# Nanobody mutations against the nicking enzyme V.NaeI

The target was the type II nicking enzyme V.NaeI (vsr) from *Lentzea aerocolonigenes*.

Target sequence: MSDKSSRAAARARAHASGTYPAPLNAGRSRNMQANRRSGTKPEAALRSALFKLGYRYRKDFLLRLGDGVKVKPDIVFTARKVAVFIDGCFWHVCPDHGRQPTTNEWYWSPKLRRNVERDRTVNQSLTNAGWRVLRVWEHEELQDAVAAVVDTLHHLEHGFDTSAED

Starting nanobody (VHH), numbered sequentially: DVQLVESGGGLVQAGGSLRLSCAASGFTFSDYYMYWGRQAPGKGREWVSEISGSGGSTYYASSVKGRFTISRDNAKNTLYLQMNNLKPEDTALYYCAKDVYYDSSGYEDYWGQGTQVTVSS

Computed backbone of the complex, before any changes:
């Protein structure tokens, strides 16, 4: 109870930052991390689900953001200027599963620090260039991730971006 | 295949200079941040310096700032580390690395074999 409640609260705080989506429901279908155990990478599961719903996107598409910043988001909707990143819990230090490793700290501590710092820089650069950024944790339920992408593409309930209409 | 081959190490007197090179192949060099790390005898590894894909942003560990300069030549697919005012504590195996931030193949960095730098007092 307490551990699951603590994770839910952490995800809610991440959502409040404007980058990570709120969970839709607890105890739902298999999450993207579980797909990884079955040999399916999280990004492949999300891409497949969006494709089946009729969405078309670019993957591994290089975005040049100026000032020498380049990124390859996991999913890119070029006409709508939406960039989707699927963040590995370990690599991006998620609130639920992020832990500093006790082995090979010389490598992991600076690497994880750099990743967190670059996440912020990349988000800012993309936003400044007119992109909407959606970051989804690999541990999120697939249905929650799909809903977050769909909601982002169709404007949140509180407004429209007519320049991003398909 | 990703390949990173370091060169330019050697024996140098304290206060001297060396320039390390890292020849890269097997990937689009200019798309990736690159960094130098080092490992001194009997000590853990240490991140030393990092450079953006374009070369426009550079970063340094406090222990080397002002003495070392990282650079890259994207036309030659080569990363450099100019090391000035070398000190005995700079003695280490120096290696270059491809820093993977977002790549469809995963998040794992790729490292070279390293080149030895020995600074005598």
């Amino acid at each position: 109870m307490s551990d699951k409640s603590s994770r839910a609260a952490a995800r809610a705080r991440a959502h409040a930052s404007g980058t990570y989506p709120a969970p839709l429901n607890a105890g739902r279908s298999r999450n993207m991390q579980a797909n990884r155990r079955s040999g399916t990478k999280p990004e492949a599961a999300l891409r497949s689900a969006l494709f089946k719903l009729g969405y078309r996107y670019r993957k591994d598409f290089l975005l040049r953001l100026g000032d020498g910043v380049k990124v390859k988001p996991d999913i890119v909707f070029t006409a709508r200027k939406v960039a989707v990143f699927i963040d590995g819990c370990f690599w991006h230090v998620c609130p639920d599963h992020g832990r500093q490793p006790t082995t090979n700290e010389w490598y992991w501590s600076p690497k994880l620090r750099r990743n967190v710092e670059r996440d912020r820089t990349v988000n800012q650069s993309l936003t400044n260039a007119g992109w909407r950024v959606l970051r989804v944790w690999e541990h999120e339920e697939l249905q929650d991730a799909v809903a977050a992408v769909v909601d982002t593409l169709h404007h949140l309930e509180h407004g429209f971006d007519t320049s991003a209409e398909d | 295949d990703v390949q990173l081959v370091e060169s330019g190490g050697g024996l140098v007197q304290a206060g001297g200079s060396l320039r390390l090179s890292c020849a890269a192949s097997g990937f689009t060099f200019s798309d990736y941040y690159m960094y130098w790390g080092r490992q001194a005898p009997g000590k853990g590894r240490e991140w030393v310096s990092e450079i953006s894909g374009s070369g426009g942003s550079t970063y340094y560990a406090s222990s080397v700032k002002g003495r070392f300069t990282i650079s890259r030549d994207n036309a030659k697919n080569t990363l450099y580390l100019q090391m000035n005012n070398l000190k005995p504590e700079d003695t280490a195996l120096y290696y270059c690395a491809k820093d993977v931030y977002y790549d469809s193949s995963g998040y794992e960095d790729y490292w070279g074999q390293g080149t030895q730098v020995t600074v005598s007092s």

All structures and binding changes were predicted by a computational model, and none was measured.

## Mutant 1: p.Asp109Gln

This mutation removed a negative charge from CDR3. The starting nanobody had no reliable pose, so its Asp109 had no assignable contacts. Predicted binding was essentially unchanged, and the starting design remained the parent sequence. Gln109 found no consistent partner on the target.

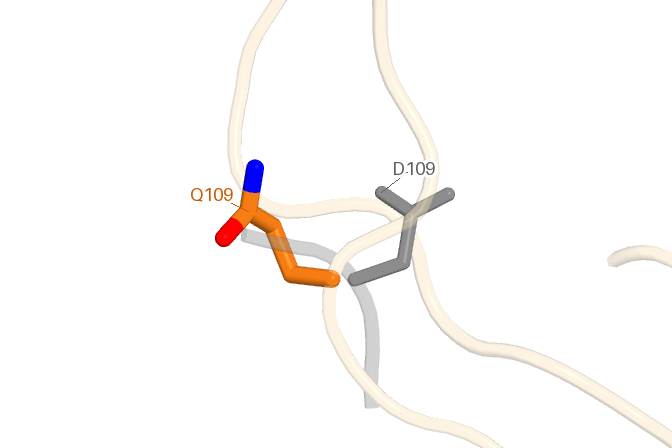
The p.Asp109Gln site, with the old side chain gray and the new one orange; target residues, blue in other close-ups, were too distant to draw. In every panel, a dashed line is a polar contact in that particular model; the text counts only contacts that most of the models share.

## Mutant 2: p.Glu50Asp, p.Ala97Thr, p.Asp109Phe

An acidic CDR2 side chain was shortened, while CDR3 received a threonine and an aromatic ring. The original contacts were again undefined. Predicted binding was reduced, and the mutant was dropped. It also lacked a reliable pose, leaving the loss unexplained.

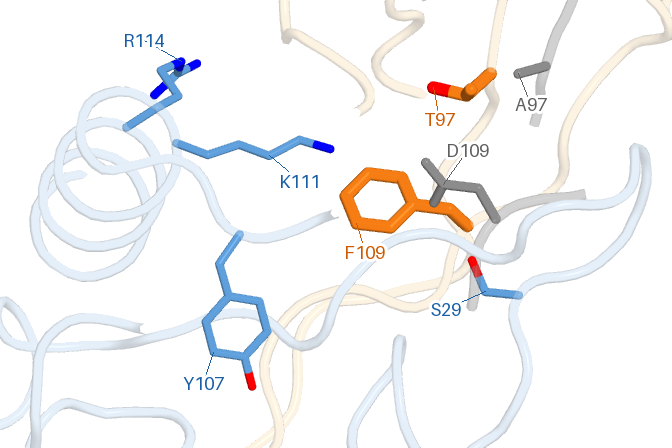
The p.Asp109Phe and p.Ala97Thr sites with target Ser29, Tyr107, Lys111 and Arg114.

## Mutant 3: p.Glu50Asp, p.Ala97Val

The same CDR2 mutation was paired with valine at position 97, still without known contacts for the old residues. The result was a large predicted gain, and this mutant became the parent sequence.

Asp50 lay against target Arg114 and formed a salt bridge with it. Val97 made no lasting target contact, but may have supported the base of CDR3. Neither mutation was tested alone, and Asp50 had not been sufficient in mutant 2.

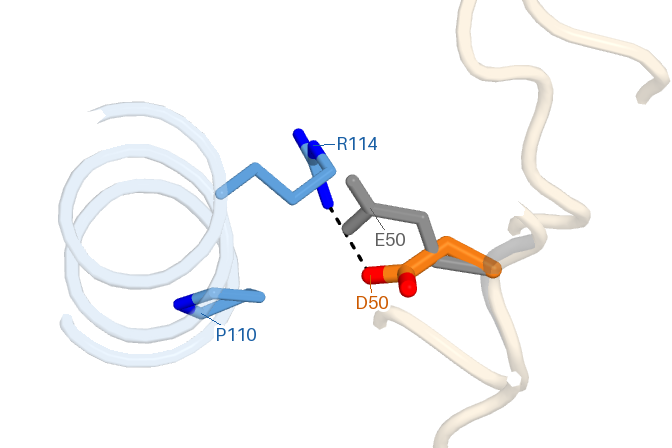
The p.Glu50Asp site with target Pro110 and Arg114.

## Mutant 4: p.Asp31Glu, p.Val100Thr, p.Tyr102Trp

In the parent sequence, CDR1 Asp31 formed a salt bridge with target Lys70. In CDR3, the Val100 backbone hydrogen-bonded to target Lys111, and Tyr102 rested against target Trp91, Trp108 and Lys111. The mutations were predicted to be tolerated, without benefit, and were not retained.

Glu31 and Thr100 preserved the polar contacts, and Glu31 added packing against Lys70. In the shifted pose, Trp102 kept only target Trp91, and binder Tyr101 lost target Asn115 and Asp119. Gains and losses may have balanced.

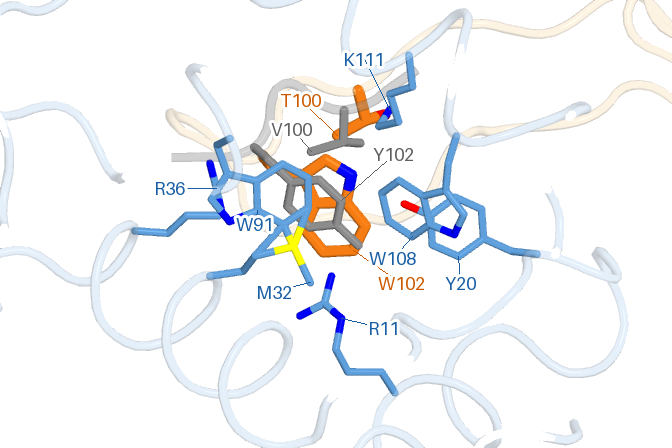
The p.Tyr102Trp and p.Val100Thr sites with target residues including Trp91, Trp108 and Lys111.

## Mutant 5: p.Asp31Glu, p.Val100Thr, p.Tyr110Ser

The mutations at positions 31 and 100 were repeated alongside replacement of CDR3 Tyr110, which only grazed target Arg7. Predicted binding was about the same, so the parent sequence stood. Although the pose moved, the bonds to target Lys70 and Lys111 persisted. Ser110 had no stable contact, suggesting that the lost ring had contributed little.

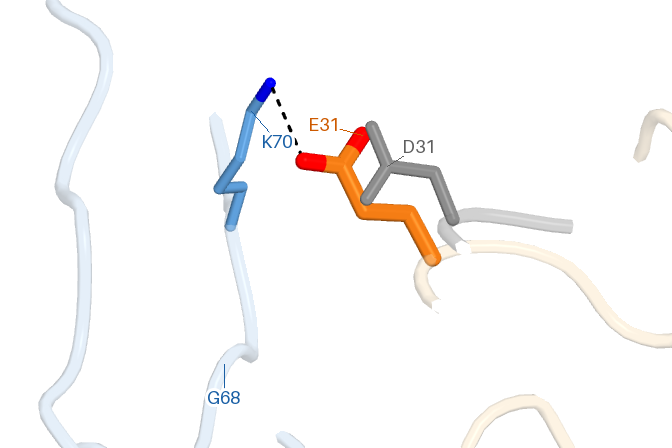
The p.Asp31Glu site with target Gly68 and Lys70.

## Mutant 6: p.Asp31Glu, p.Ser57Arg, p.Tyr101His

Besides Asp31, this mutant replaced CDR2 Ser57, which hydrogen-bonded to target Glu117, and CDR3 Tyr101, which packed against target Asn115 and Arg118 and bonded to Asp119. Neither a gain nor a loss was predicted, and the mutations were set aside.

Arg57 formed a salt bridge with Glu117, whereas the smaller His101 retained only Arg118. Framework Arg45 gained hydrogen bonds to target Ser17 and Thr19, so new polar contacts may have offset lost packing.

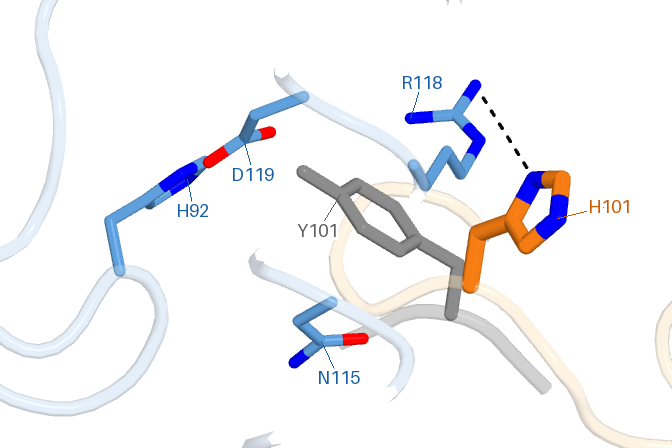
The p.Tyr101His site with target His92, Asn115, Arg118 and Asp119.

## Mutant 7: p.Asp31Glu, p.Tyr102Trp

This pair lengthened the acid facing target Lys70 and enlarged the ring lying against target Trp91, Trp108 and Lys111. Predicted binding was unchanged, as was the parent sequence. Glu31 kept the salt bridge, while Trp102 merely brushed Lys70, suggesting that the original packing at position 102 was dispensable.

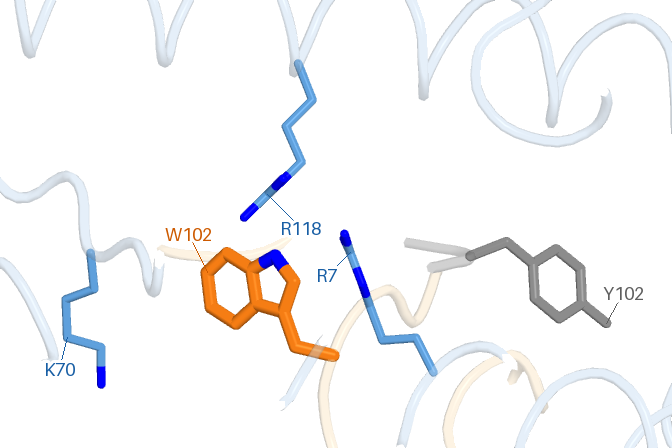
The p.Tyr102Trp site with target Arg7, Lys70 and Arg118.

## Mutant 8: p.Asp31Glu, p.Val100Thr, p.Glu108Asp

Here the mutations at 31 and 100 accompanied shortening of CDR3 Glu108, which lay against target Tyr20. The combination was predicted to be neutral and was not kept. Asp108 formed a salt bridge with target Arg30, but binder Tyr101 lost target Asn115 and Asp119 as the pose shifted. The interface apparently exchanged contacts of similar value.

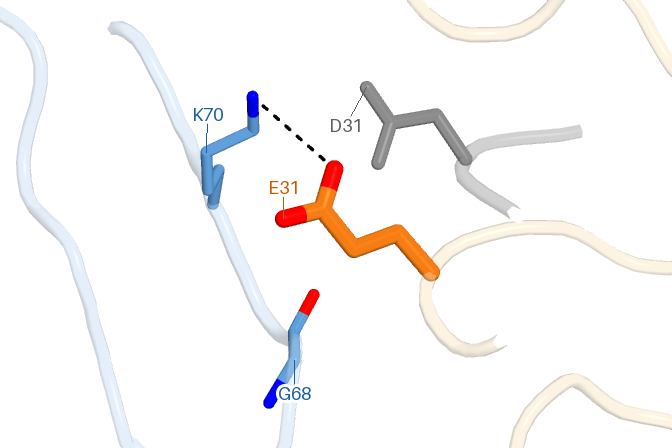
Target Gly68 and Lys70 beside the p.Asp31Glu site.

## Mutant 9: p.Asp31Glu, p.Ser54Tyr, p.Val100Thr, p.Tyr110Ser

The mutations of mutant 5 were combined with replacement of CDR2 Ser54, which had no regular target partner. Predicted binding was slightly improved, and all four entered the parent sequence.

Tyr54 lightly touched target Asp67 and Gly68. As the only difference from mutant 5, it probably supplied the small margin, perhaps by covering the edge of this target loop.

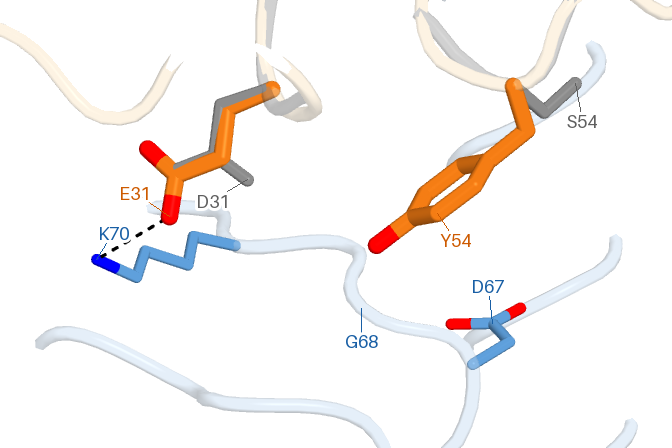
The p.Asp31Glu and p.Ser54Tyr sites with target Asp67, Gly68 and Lys70.

## Mutant 10: p.Gly53Tyr, p.Tyr54Ser, p.Ser104Asp

These mutations moved the CDR2 tyrosine back one position and added an acid to CDR3. Gly53 and Ser104 had lacked stable contacts, and Tyr54 had only skimmed the target loop. The set was predicted to stabilize the complex and was carried forward.

Tyr53 packed against target Gly68, Val69 and Arg118, and binder Glu31 gained a salt bridge with target Arg64. Ser54 and Asp104 had no steady partners. A better-seated ring was the likeliest explanation, although it was not tested alone.

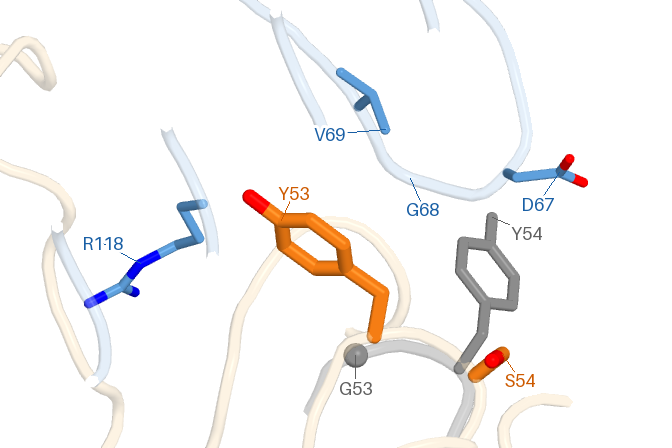
The p.Gly53Tyr and p.Tyr54Ser sites with target Asp67, Gly68, Val69 and Arg118.

## Mutant 11: p.Glu31Asp, p.Tyr32Trp, p.Tyr53Lys, p.Ser57His, p.Tyr101Arg

Each replaced residue had target partners: Arg64, Gly68 and Lys70 for Glu31; Lys70 for Tyr32; Gly68, Val69 and Arg118 for Tyr53; Glu117 for Ser57; and Asn115, Arg118, Asp119 and Val122 for Tyr101. A large predicted loss followed, and the mutant was discarded.

No dependable pose remained. Positive charges at 53 and 101 may have been repelled by target Arg118, but the individual effects could not be separated.

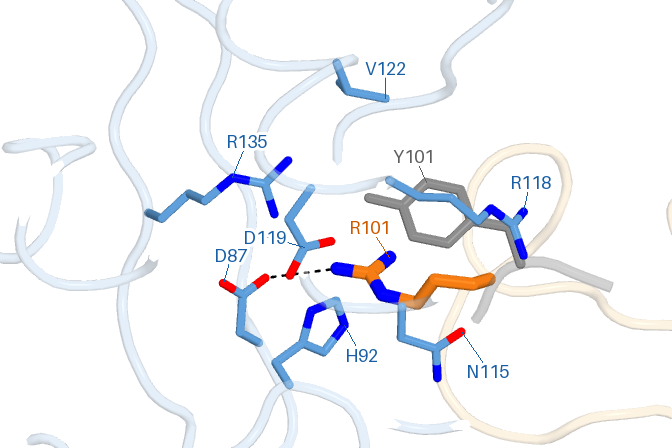
The p.Tyr101Arg site with target residues including Asn115, Arg118, Asp119 and Arg135.

## Mutant 12: p.Glu31Trp, p.Tyr53Arg

This mutant replaced the acid bridging target Arg64 and Lys70 and the ring seated against target Gly68, Val69 and Arg118. The pair was predicted to diminish binding and was rejected.

Trp31 packed against Arg64, Gly68 and Lys70 and bonded to the Gly68 backbone, but could not form salt bridges. Arg53 only grazed target Val69 and Thr121. Removing an acid and adding a base probably suited this positively charged surface poorly.

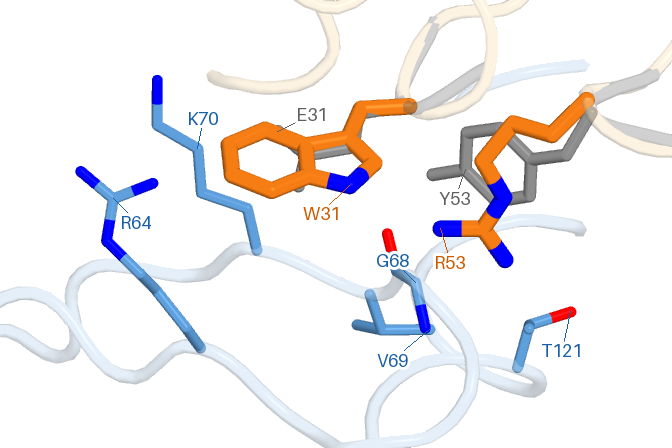
The p.Glu31Trp and p.Tyr53Arg sites with target Arg64, Gly68, Val69, Lys70 and Thr121.

## Mutant 13: p.Tyr102His, p.Asp104Ser, p.Tyr107Glu, p.Glu108Ile, p.Ser110Val

All these mutations lay in CDR3. Binder Tyr102 now rested on target His92, binder Tyr107 brushed target Trp91, and the other residues had no persistent contacts. The combination was predicted to be advantageous and became the parent sequence.

His102 packed against and hydrogen-bonded to target Trp91, while its backbone bonded to His92. Ser104 bonded to the backbone of target Lys72 and packed against Asp74. Glu107 took over the salt bridge to target Lys70 from Glu31, Ile108 lay against target Tyr20, and Val110 remained unengaged. The loop appeared to fit better overall, with no single mutation identifiable as the cause.

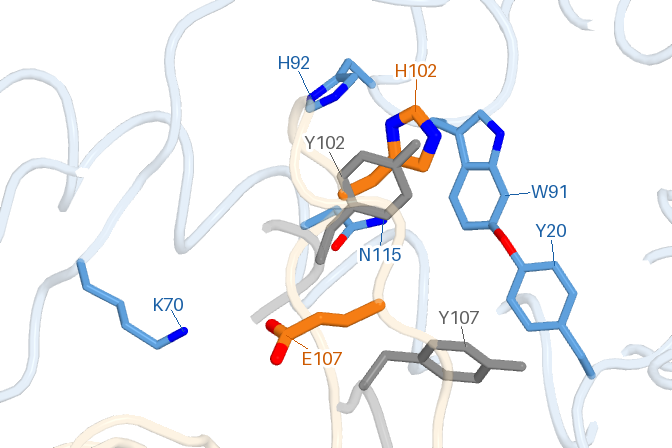
The p.Tyr102His and p.Tyr107Glu sites with target Tyr20, Lys70, Trp91, His92 and Asn115.

## Mutant 14: p.Glu31Asp, p.Asp109Met

Before mutation, Glu31 formed a salt bridge with target Arg64, while Asp109 paired with target Lys111 and hydrogen-bonded to target Tyr107. Replacing both was predicted to be severely damaging, and the parent sequence was retained.

The nanobody adopted a different pose, with Asp31 bridging to target Lys70 and Met109 only packing against Lys111. Because earlier parent sequences had accommodated Asp31, losing the charge at 109 was the likelier cause, though unproven. The neutral p.Asp109Gln result had come before any reliable interface existed.

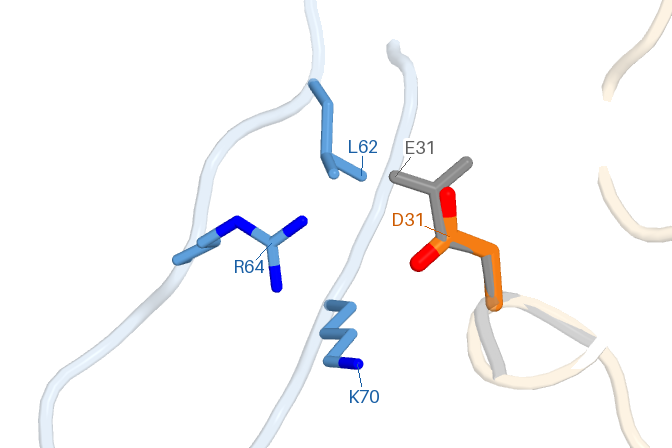
The p.Glu31Asp site with target Leu62, Arg64 and Lys70.

## Mutant 15: p.Tyr32Gln

CDR1 Tyr32 both packed against and hydrogen-bonded to target Lys70. Its replacement by glutamine was predicted to destabilize the complex and was not adopted.

Gln32 scarcely reached Lys70. Binder Glu31 regained its bridge to that lysine, but Ser57 lost target Glu117 and Tyr101 lost target Val71. The ring probably supported the lysine's long side chain and helped position the wider interface.

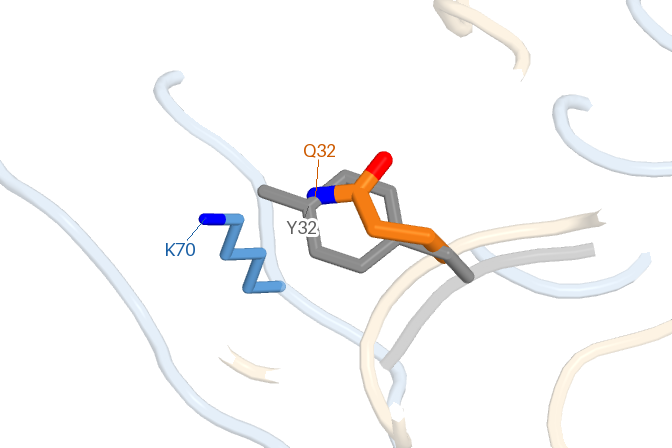
The p.Tyr32Gln site with target Lys70.

## Final design and target preferences

Mutant 13 was the best design, with a confidently modelled interface and a large predicted gain over the start. It carried p.Asp31Glu, p.Glu50Asp, p.Gly53Tyr, p.Ala97Val, p.Val100Thr, p.Tyr102His, p.Tyr107Glu, p.Glu108Ile and p.Tyr110Val.

Final sequence: DVQLVESGGGLVQAGGSLRLSCAASGFTFSEYYMYWGRQAPGKGREWVSDISYSGGSTYYASSVKGRFTISRDNAKNTLYLQMNNLKPEDTALYYCVKDTYHDSSGEIDVWGQGTQVTVSS

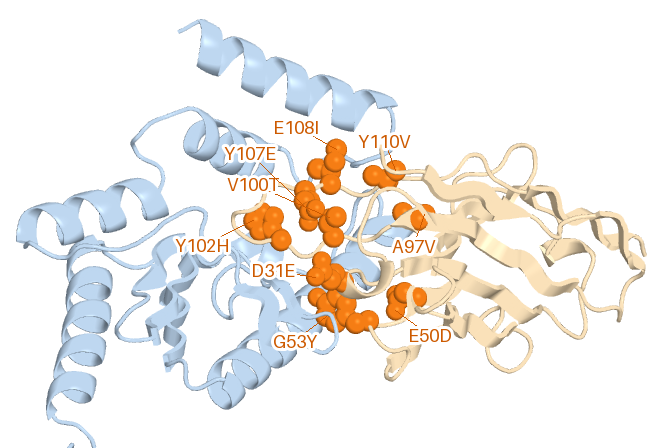
The final complex, with the target pale blue, the nanobody pale orange and side chains differing from the start as orange spheres.

The predictions favored acids facing the target's basic residues. Binder Asp50, Asp99 and Asp109 together met the target helix bearing Lys111, Arg113, Arg114 and Arg118, while binder Glu31 and Glu107 paired with target Arg64 and Lys70.

They also favored tyrosines against those long basic side chains: binder Tyr32 on target Lys70, binder Tyr33, Tyr35 and Tyr59 along the helix, and binder Tyr53 and Tyr101 on target Arg118. In CDR3, polar residues at 102 to 104 supplied hydrogen bonds to target Trp91, His92 and Lys72, and hydrophobic Ile108 met target Tyr20. Binder position 110 tolerated varied side chains.

The predictions argued against losing the ring at binder position 32 and, on the evidence of combined mutations only, against removing the acids at 31 and 109 or placing positive charges at 53 and 101.